The target is the bacterial PliI/PliC-like inhibitor of I-type lysozyme.

Target sequence: MERMVIATLCFSLAAVAYGAEPNVSFVKKFQIPGSAEVLVVAEGDFEPRSTGSYALRIYGGSSKEFPTDDFIVGLIRPRNGTIEAVRFDDIDGDDRAEIVVIIRSVGSGGYLSADAFRYRARSLEWVVSVAALDKAADPIRALRDKFKVLTETKG

Starting minibinder sequence: MPDLFDLIDPDDPDGEMPVTPAAIENVFDFLEIFLKLGIPATLYRDGDDLFLRIGDEEFNVNRPSPALRELLRRVYREYRRRQ

A model of the two together, with the target as the first chain:
């Protein structure tokens, strides 16, 4: 009973985030490309839209009744704005996709930021971030450009 | 939620924290505290255990060492001081 109650509460939290309140947090599930693994990206509960946190959680996806039972890895990041999109794009040029979280500020400038994470062999690592991009910028290109700068050798 | 290890059953002969959705969420609540203090941390599962990685250090969360318990206590104290 106790374990079933806990699992029910987890599903209830997802249902609450579905959009019943004016300050509903971003919560979305994605299948990781080429894998049965599942990525859940969620903004922190009860935070302002303008600033807060978000979490990445990756699960094995082995149970269709409880698809988030097989936790693998997760981390939390700060956010300046709200999550606008989650993408799977190659940032580091190795022909494998990184996880990209794209965040738009709440202010009238609509500035963009983005975080890129490498998920390989059950390991999740931050790779590169960009901030204060113009509202019309391409955050994928910005991440790629910054990664290239960061990896240039200077002894 | 100030003591992550409240989920450890004192009657369990091994004294371990279970790997359940509630326990994982309790650890994520503590990761929020780490974030607010600027301490990057990752939670991962290896076999039947959860591990917390902080910088170059890795800690078994299911069987918390005295060092991990003291770290969490100090982190929580610093968090409360800033409130």
């Amino acid at each position: 009973m106790e374990r079933m109650v806990i699992a029910t509460l987890c599903f209830s939290l997802a249902a609450v985030a579905y959009g019943a309140e004016p300050n509903v947090s971003f919560v979305k599930k994605f299948q990781i490309p080429g894998s049965a693994e599942v990525l859940v990206v969620a903004e922190g509960d009860f935070e302002p839209r303008s600033t807060g946190s978000y979490a990445l959680r990756i699960y094995g996806g082995s149970s269709k009744e409880f698809p988030t039972d097989d936790f693998i890895v997760g981390l939390i990041r700060p956010r300046n704005g709200t999550i606008e999109a989650v993408r799977f794009d190659d940032i580091d040029g190795d022909d494998r996709a990184e996880i990209v979280v794209i965040i738009r500020s709440v202010g009238s400038g609509g500035y963009l930021s983005a975080d890129a994470f490498r998920y390989r062999a059950r390991s999740l690592e931050w790779v590169v971030s960009v901030a204060a991009l113009d509202k019309a910028a391409d955050p994928i290109r910005a991440l790629r450009d910054k990664f290239k700068v960061l990896t240039e050798t200077k002894g | 939620m100030p003591d992550l290890f409240d989920l450890i059953d004192p009657d369990d002969p091994d004294g371990e924290m279970p790997v359940t959705p509630a326990a994982i969420e309790n650890v994520f609540d503590f990761l929020e505290i780490f974030l607010k203090l600027g301490i990057p941390a990752t939670l991962y599962r290896d076999g039947d255990d959860l591990f917390l990685r902080i910088g170059d250090e890795e800690f078994n969360v299911n069987r918390p060492s005295p060092a991990l318990r003291e770290l969490l206590r100090r982190v929580y104290r610093e968090y409360r001081r800033r409130q």

All structures and effects here are computed rather than measured, with each effect resting on how a structure prediction model scores the interface.

The first design makes the substitution L50→M in the binder's second strand, and predicted affinity decreases. L50 rests against the target's F71, whereas methionine finds no lasting contact. Branched leucine probably fits this aromatic ring better than the more flexible methionine does. The starting sequence remains the parent sequence, on which further substitutions are made.

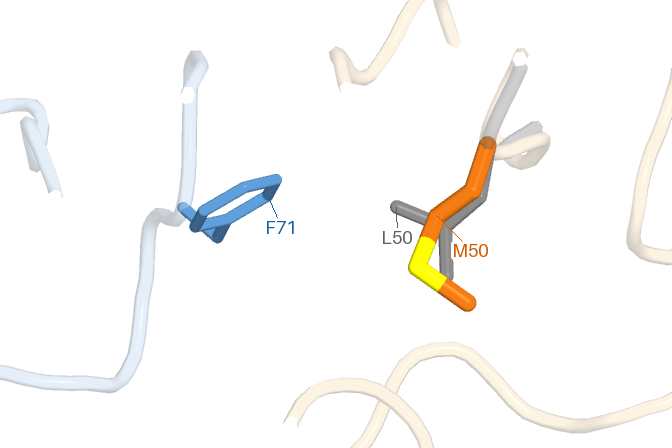
L50→M beside target F71, with the old side chain in gray, the new one in orange and the target in blue. The close-ups each come from a single predicted structure, whose polar contacts are dashed; the text goes by what most predictions agree on, which may be fewer bonds.

In the binder's second helix, L35→N increases predicted affinity. Leucine lies against target S53, I76, R77 and P78, and asparagine keeps all of these except S53. A small polar amide may sit comfortably here, but no new hydrogen bond appears, and the contacts alone do not explain the gain. N35 becomes part of the parent sequence.

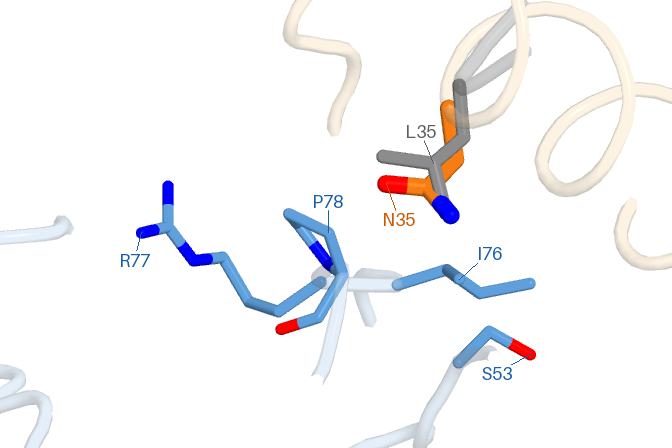
L35→N among target S53, I76, R77 and P78.

With P21→E, predicted affinity stays about the same. The binder's P21 only grazes target T68, and glutamate makes no stable contact, so little seems to be lost or gained. The parent sequence keeps proline.

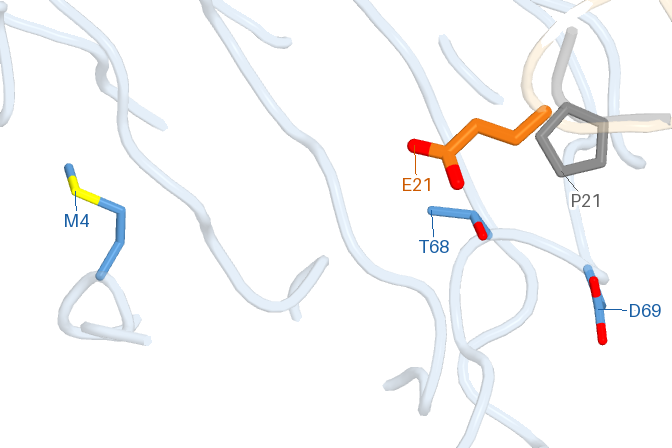
P21→E with target M4, T68 and D69.

The next design combines F28→M, E32→R and T42→V, leaving predicted affinity essentially unchanged. M28 retains phenylalanine's contacts with target R57, G74, L75 and I76 but no longer reaches F71. Like glutamate, R32 hydrogen-bonds to target S53 and leans on I76, though it trades one like-charged neighbor, target E47, for another, R57. V42 settles against target L75, which threonine only brushes. These exchanges may be individually small or may cancel, and the parent sequence stays as it is.

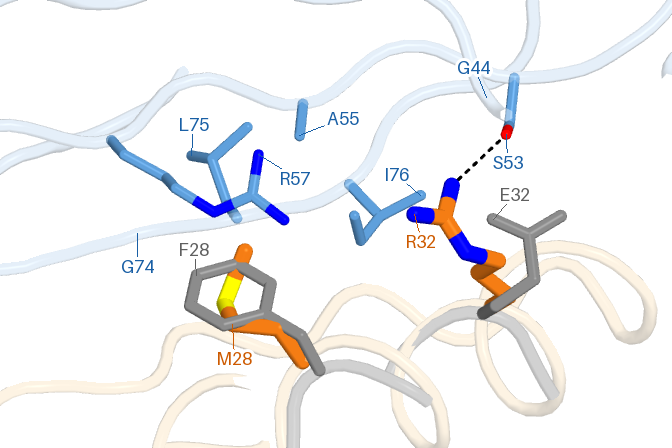
F28→M and E32→R with target residues including S53, R57 and I76.

Together, I24→Q, L43→P and R45→Q decrease predicted affinity sharply. All three original residues touch target F71, and the backbones of binder L43 and R45 hydrogen-bond to target G74 and I72, respectively, pairing the binder's first strand with a target strand. The variant cannot be placed reliably on the target. Proline lacks a backbone NH and may disrupt the pairing, while Q24 puts a polar group beside the ring, but the effects cannot be separated.

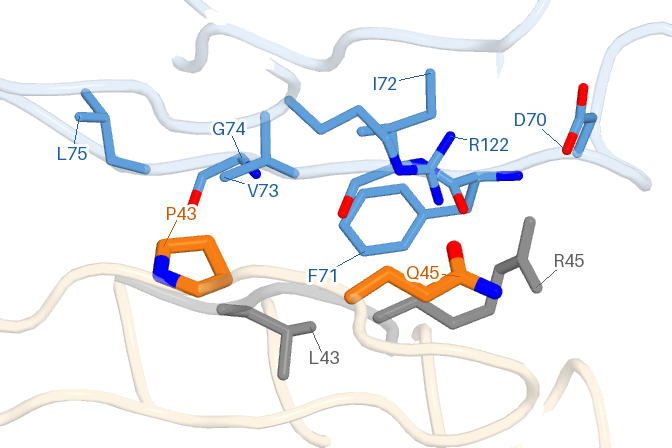
L43→P and R45→Q laid onto the parent's pose, near target F71, I72 and G74.

Predicted affinity decreases for the design carrying F28→E, T42→V and L43→A. E28 forms a salt bridge with target R57, but the binder's E25 loses its own bridge to that arginine, and phenylalanine's packing against target F71, G74, L75 and I76 disappears. A43 preserves the backbone bond to G74 yet falls short of F71, while V42 again meets L75. A relocated salt bridge seems poor compensation for so much lost nonpolar contact.

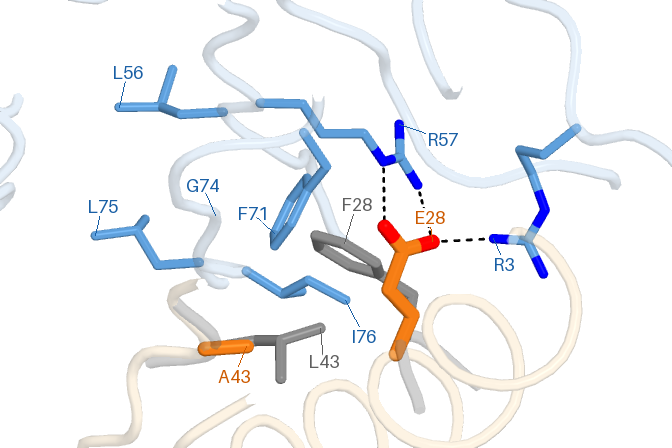
F28→E and L43→A with target residues including R57, F71 and G74.

Combining E32→R, N35→L and T42→S lowers predicted affinity. R32 stays against target I76 and close to the like charge of R57, this time without a hydrogen bond to S53. L35 touches target S53, R77 and P78 but not I76, and S42 contacts target L75. Undoing the favorable substitution at position 35 is a plausible cause, although the other two may contribute.

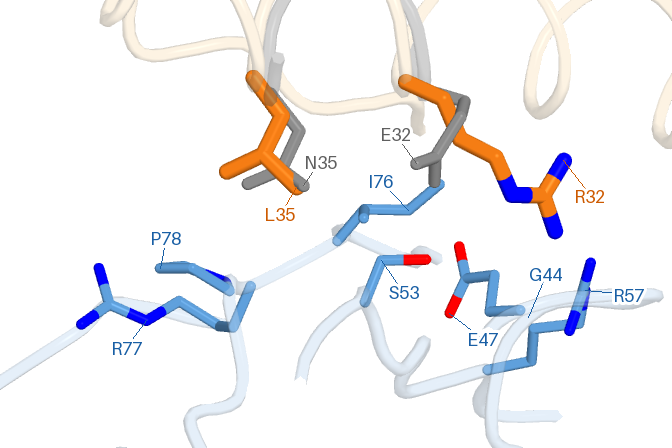
N35→L and E32→R near target S53, R57, I76, R77 and P78.

A design with L31→I, E32→D and L43→M shows no clear change in predicted affinity. I31 still meets target I76, and M43 keeps both the packing against target F71 and the backbone bond to G74. The shorter D32 loses target S53 and I76 while remaining near the negative E47. This suggests that the contacts of position 32 are dispensable here, and that positions 31 and 43 accept similar hydrophobic residues. None of the three is carried forward.

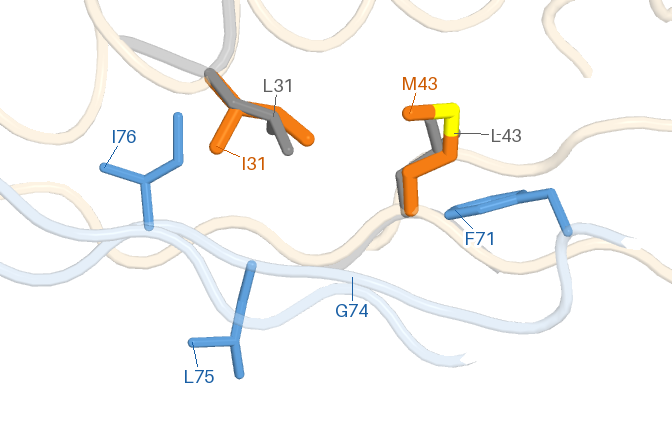
L43→M and L31→I with target F71, G74, L75 and I76.

On its own, F28→M leaves predicted affinity about level. Methionine gives up target F71 but still covers R57, G74, L75 and I76. An aromatic ring therefore appears unnecessary if another sizeable nonpolar side chain fills the space. The parent sequence is unchanged.

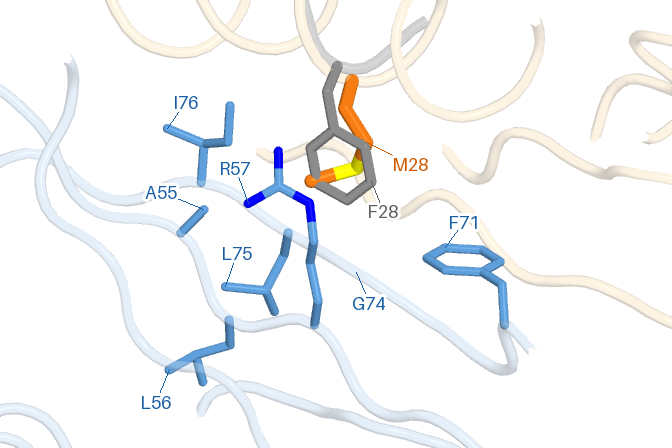
F28→M with target residues including R57, F71, G74, L75 and I76.

Predicted affinity holds steady after A23→L. Neither residue makes a persistent contact with the target, so the added hydrophobic bulk apparently has nothing to engage, and alanine stays.

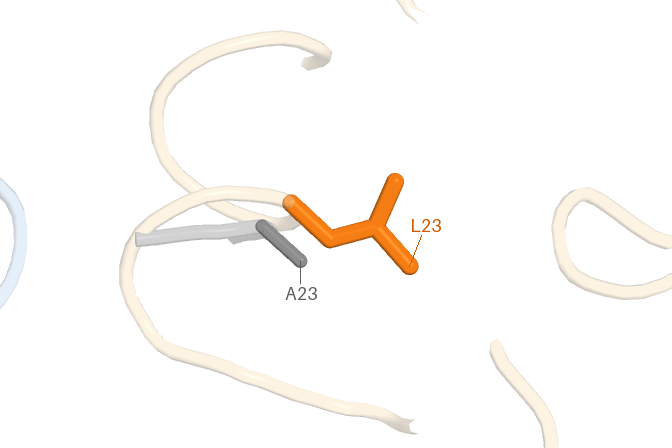
A23→L, with no target residue near enough to be drawn.

When N26→A, F28→M and E32→R are made together, predicted affinity increases. Binder position 26 has no stable target contact before or after. M28 lies against target R57, G74, L75 and I76, without F71, and R32 keeps the S53 hydrogen bond and I76 contact, with target R57 replacing E47 as its like-charged neighbor. The same pair brings no gain alongside T42→V, so these contacts do not account for the result. Alanine favors helices and may steady the second helix, but N26→A is not tested alone. All three substitutions enter the parent sequence.

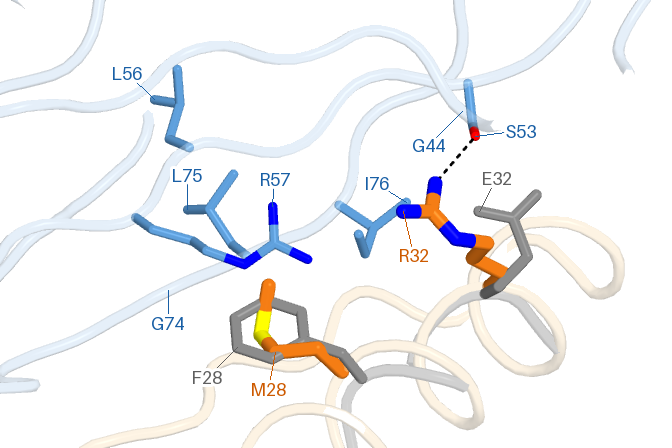
F28→M and E32→R near target S53, R57, G74, L75 and I76.

From this parent sequence, R32→I, A41→L and L43→Q produce a large decrease in predicted affinity. No dependable binding pose emerges, so only the old contacts offer clues. Isoleucine cannot reproduce the side-chain hydrogen bond to target S53, leucine adds bulk in a loop where A41 just reaches target L75, and glutamine brings a polar amide to the F71 contact. Any of these could contribute.

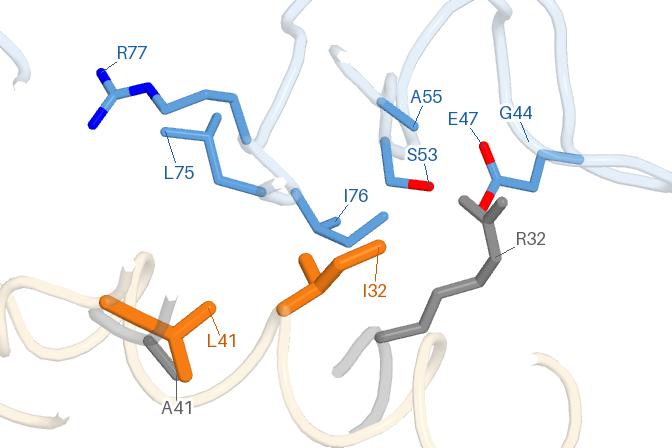
R32→I and A41→L laid onto the parent's pose, near target S53, L75 and I76.

The design with I24→K, M28→Y and R32→N has far lower predicted affinity, and its position on the target is uncertain. Lysine introduces a charge where I24 meets target F71. Tyrosine adds a hydroxyl at a site that accepts phenylalanine and methionine, and asparagine may be too short to reach target S53. Placing polar groups in nonpolar contacts is a likely cost, though no single substitution can be blamed.

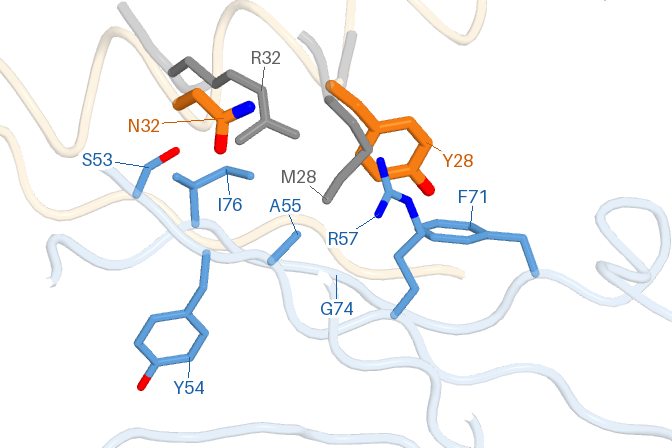
M28→Y and R32→N laid onto the parent's pose, near target S53, R57, F71 and I76.

The single substitution M28→R decreases predicted affinity steeply. Methionine lies between target R57 and the stretch from G74 to I76, and with arginine there the complex is no longer predicted with confidence. The new positive charge is probably both repelled by R57 and poorly hydrated in this packed site. Position 28 alone is thus enough to upset the modelled interface.

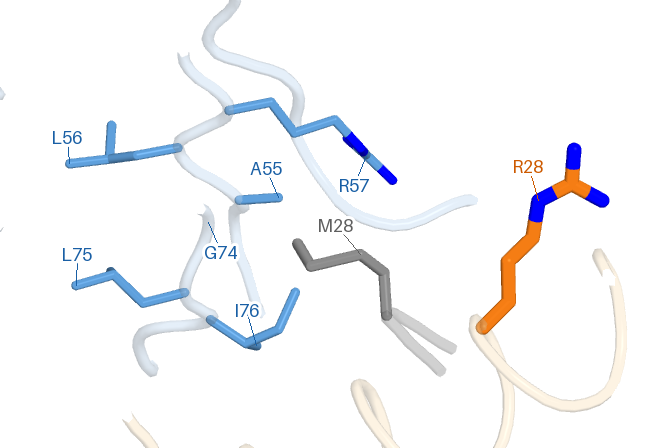
M28→R laid onto the parent's pose, among target A55, L56, R57, G74, L75 and I76.

Shortening an acidic side chain with E25→D makes little difference to predicted affinity. Aspartate maintains the salt bridge to target R57, so either acid seems to serve. Elsewhere, binder R53 loses its hydrogen bond to the backbone of target L124, without evident cost. The parent sequence retains E25.

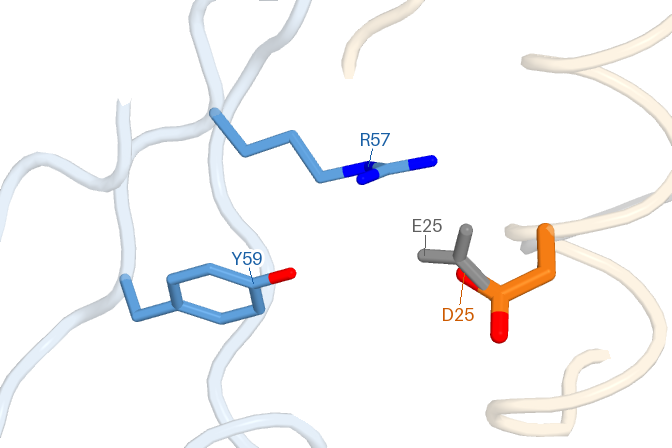
E25→D with target R57 and Y59.

With N35→Q, L43→R and L50→E, predicted affinity decreases greatly, and no trustworthy pose is found. In the parent sequence, L43 and L50 both press against target F71, while N35 meets target I76, R77 and P78. Replacing both leucines with charged residues plausibly dismantles the hydrophobic cluster around F71. The effect of the longer amide at position 35 cannot be judged separately.

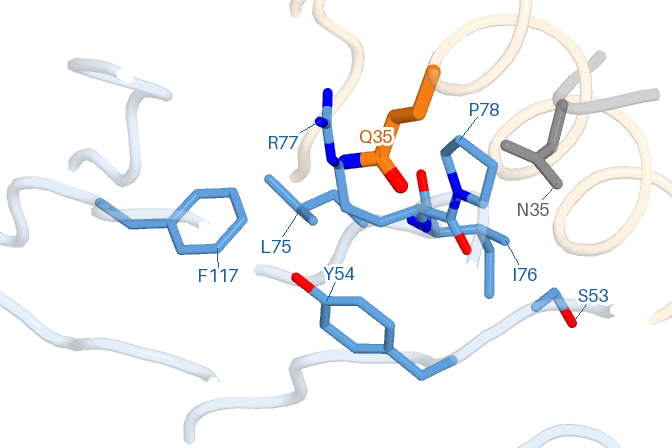
N35→Q laid onto the parent's pose, near target S53, I76, R77 and P78.

At the binder's N terminus, M1→G leaves predicted affinity much as it is. Neither residue engages the target in a sustained way, and the substitution is not kept.

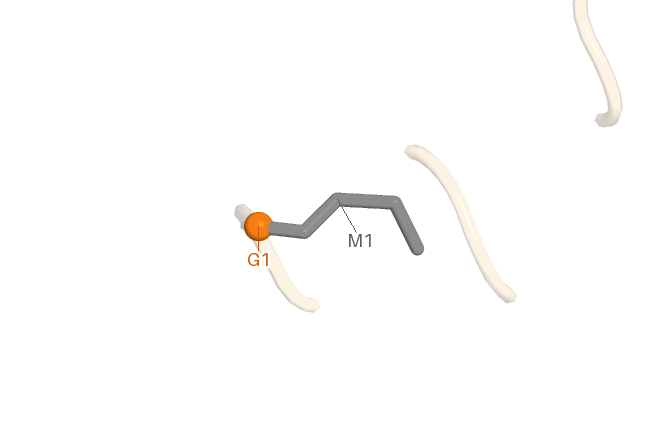
M1→G, with no target residue close enough to be shown.

Made alone, T42→V has no appreciable effect on predicted affinity. Threonine skims target V73, G74, L75 and L124, whereas the similarly shaped but nonpolar valine rests on L75. A firmer contact in a model does not always bring a predicted gain, and T42 remains.

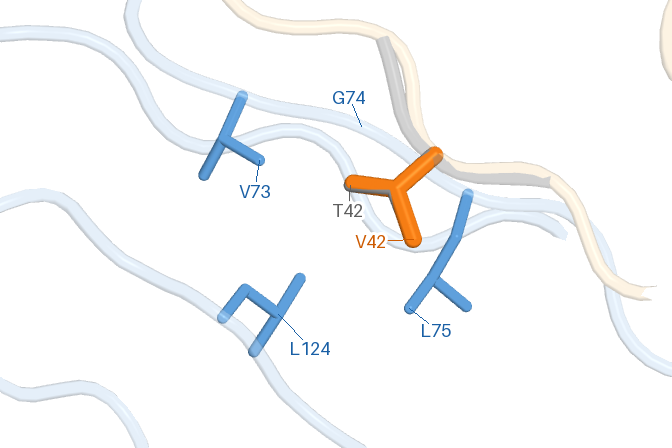
T42→V with target V73, G74, L75 and L124.

For N35→M, L43→V and Y44→V together, predicted affinity is comparable to that of the parent sequence. M35 adds target S53 to asparagine's contacts, and V43 keeps both target F71 and the backbone bond to G74. V44 only brushes target I72, V73 and R122, where tyrosine lies firmly on V73. Elsewhere, binder L31 gains contact with target L75 and binder R45 gains a backbone hydrogen bond with target R122, while binder R53 loses its bond to target L124. The gains and losses may balance, and the design is not adopted.

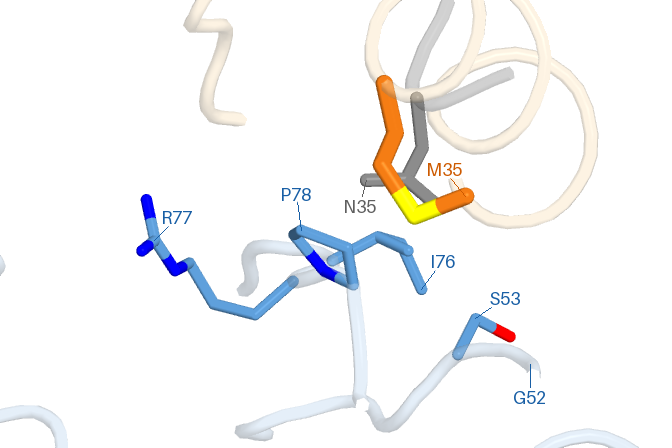
N35→M with target G52, S53, I76, R77 and P78.

The best design overall carries L35→N together with N26→A, F28→M and E32→R. Its predicted affinity is far higher than that of the starting sequence, and its interface is modelled with confidence.

Final sequence: MPDLFDLIDPDDPDGEMPVTPAAIEAVMDFLRIFNKLGIPATLYRDGDDLFLRIGDEEFNVNRPSPALRELLRRVYREYRRRQ

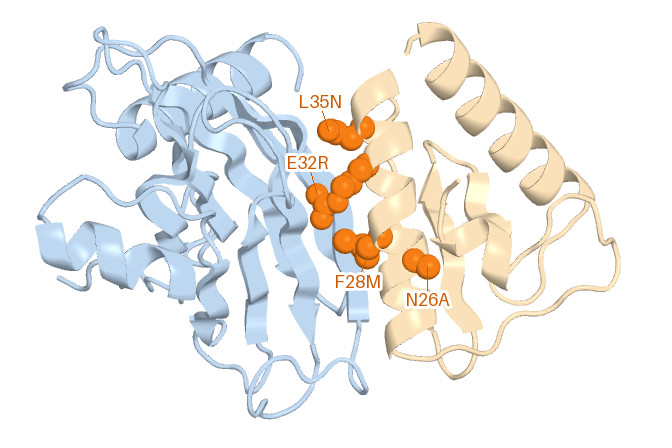
The final complex, with the target in pale blue, the binder in pale orange and side chains that differ from the start as orange spheres.

Against this target, the predictions favor a binder that pairs a strand with the target's backbone at I72 and G74 and surrounds target F71 with nonpolar side chains. Binder L43 and R45 provide the pairing and join I24 and L50 around the ring. Position 50 prefers leucine to methionine, while position 43 tolerates methionine or valine in the combinations tried.

Along the binder's helix, the predictions favor methionine or phenylalanine at position 28, with leucine or isoleucine at 31 against target I76 and an acid at 25 facing target R57. Asparagine does better than leucine at 35, although methionine is tolerated there alongside other substitutions. Position 32 accepts either charge, and A26 and R32 are supported as improvements only as a group with M28.

The clearest thing to avoid is arginine at binder position 28. Combined substitutions also argue against glutamate or tyrosine there, proline or alanine at 43, and polar or charged residues at 24, 43 and 50, where the predictions favor keeping a hydrophobic cover over the target's F71.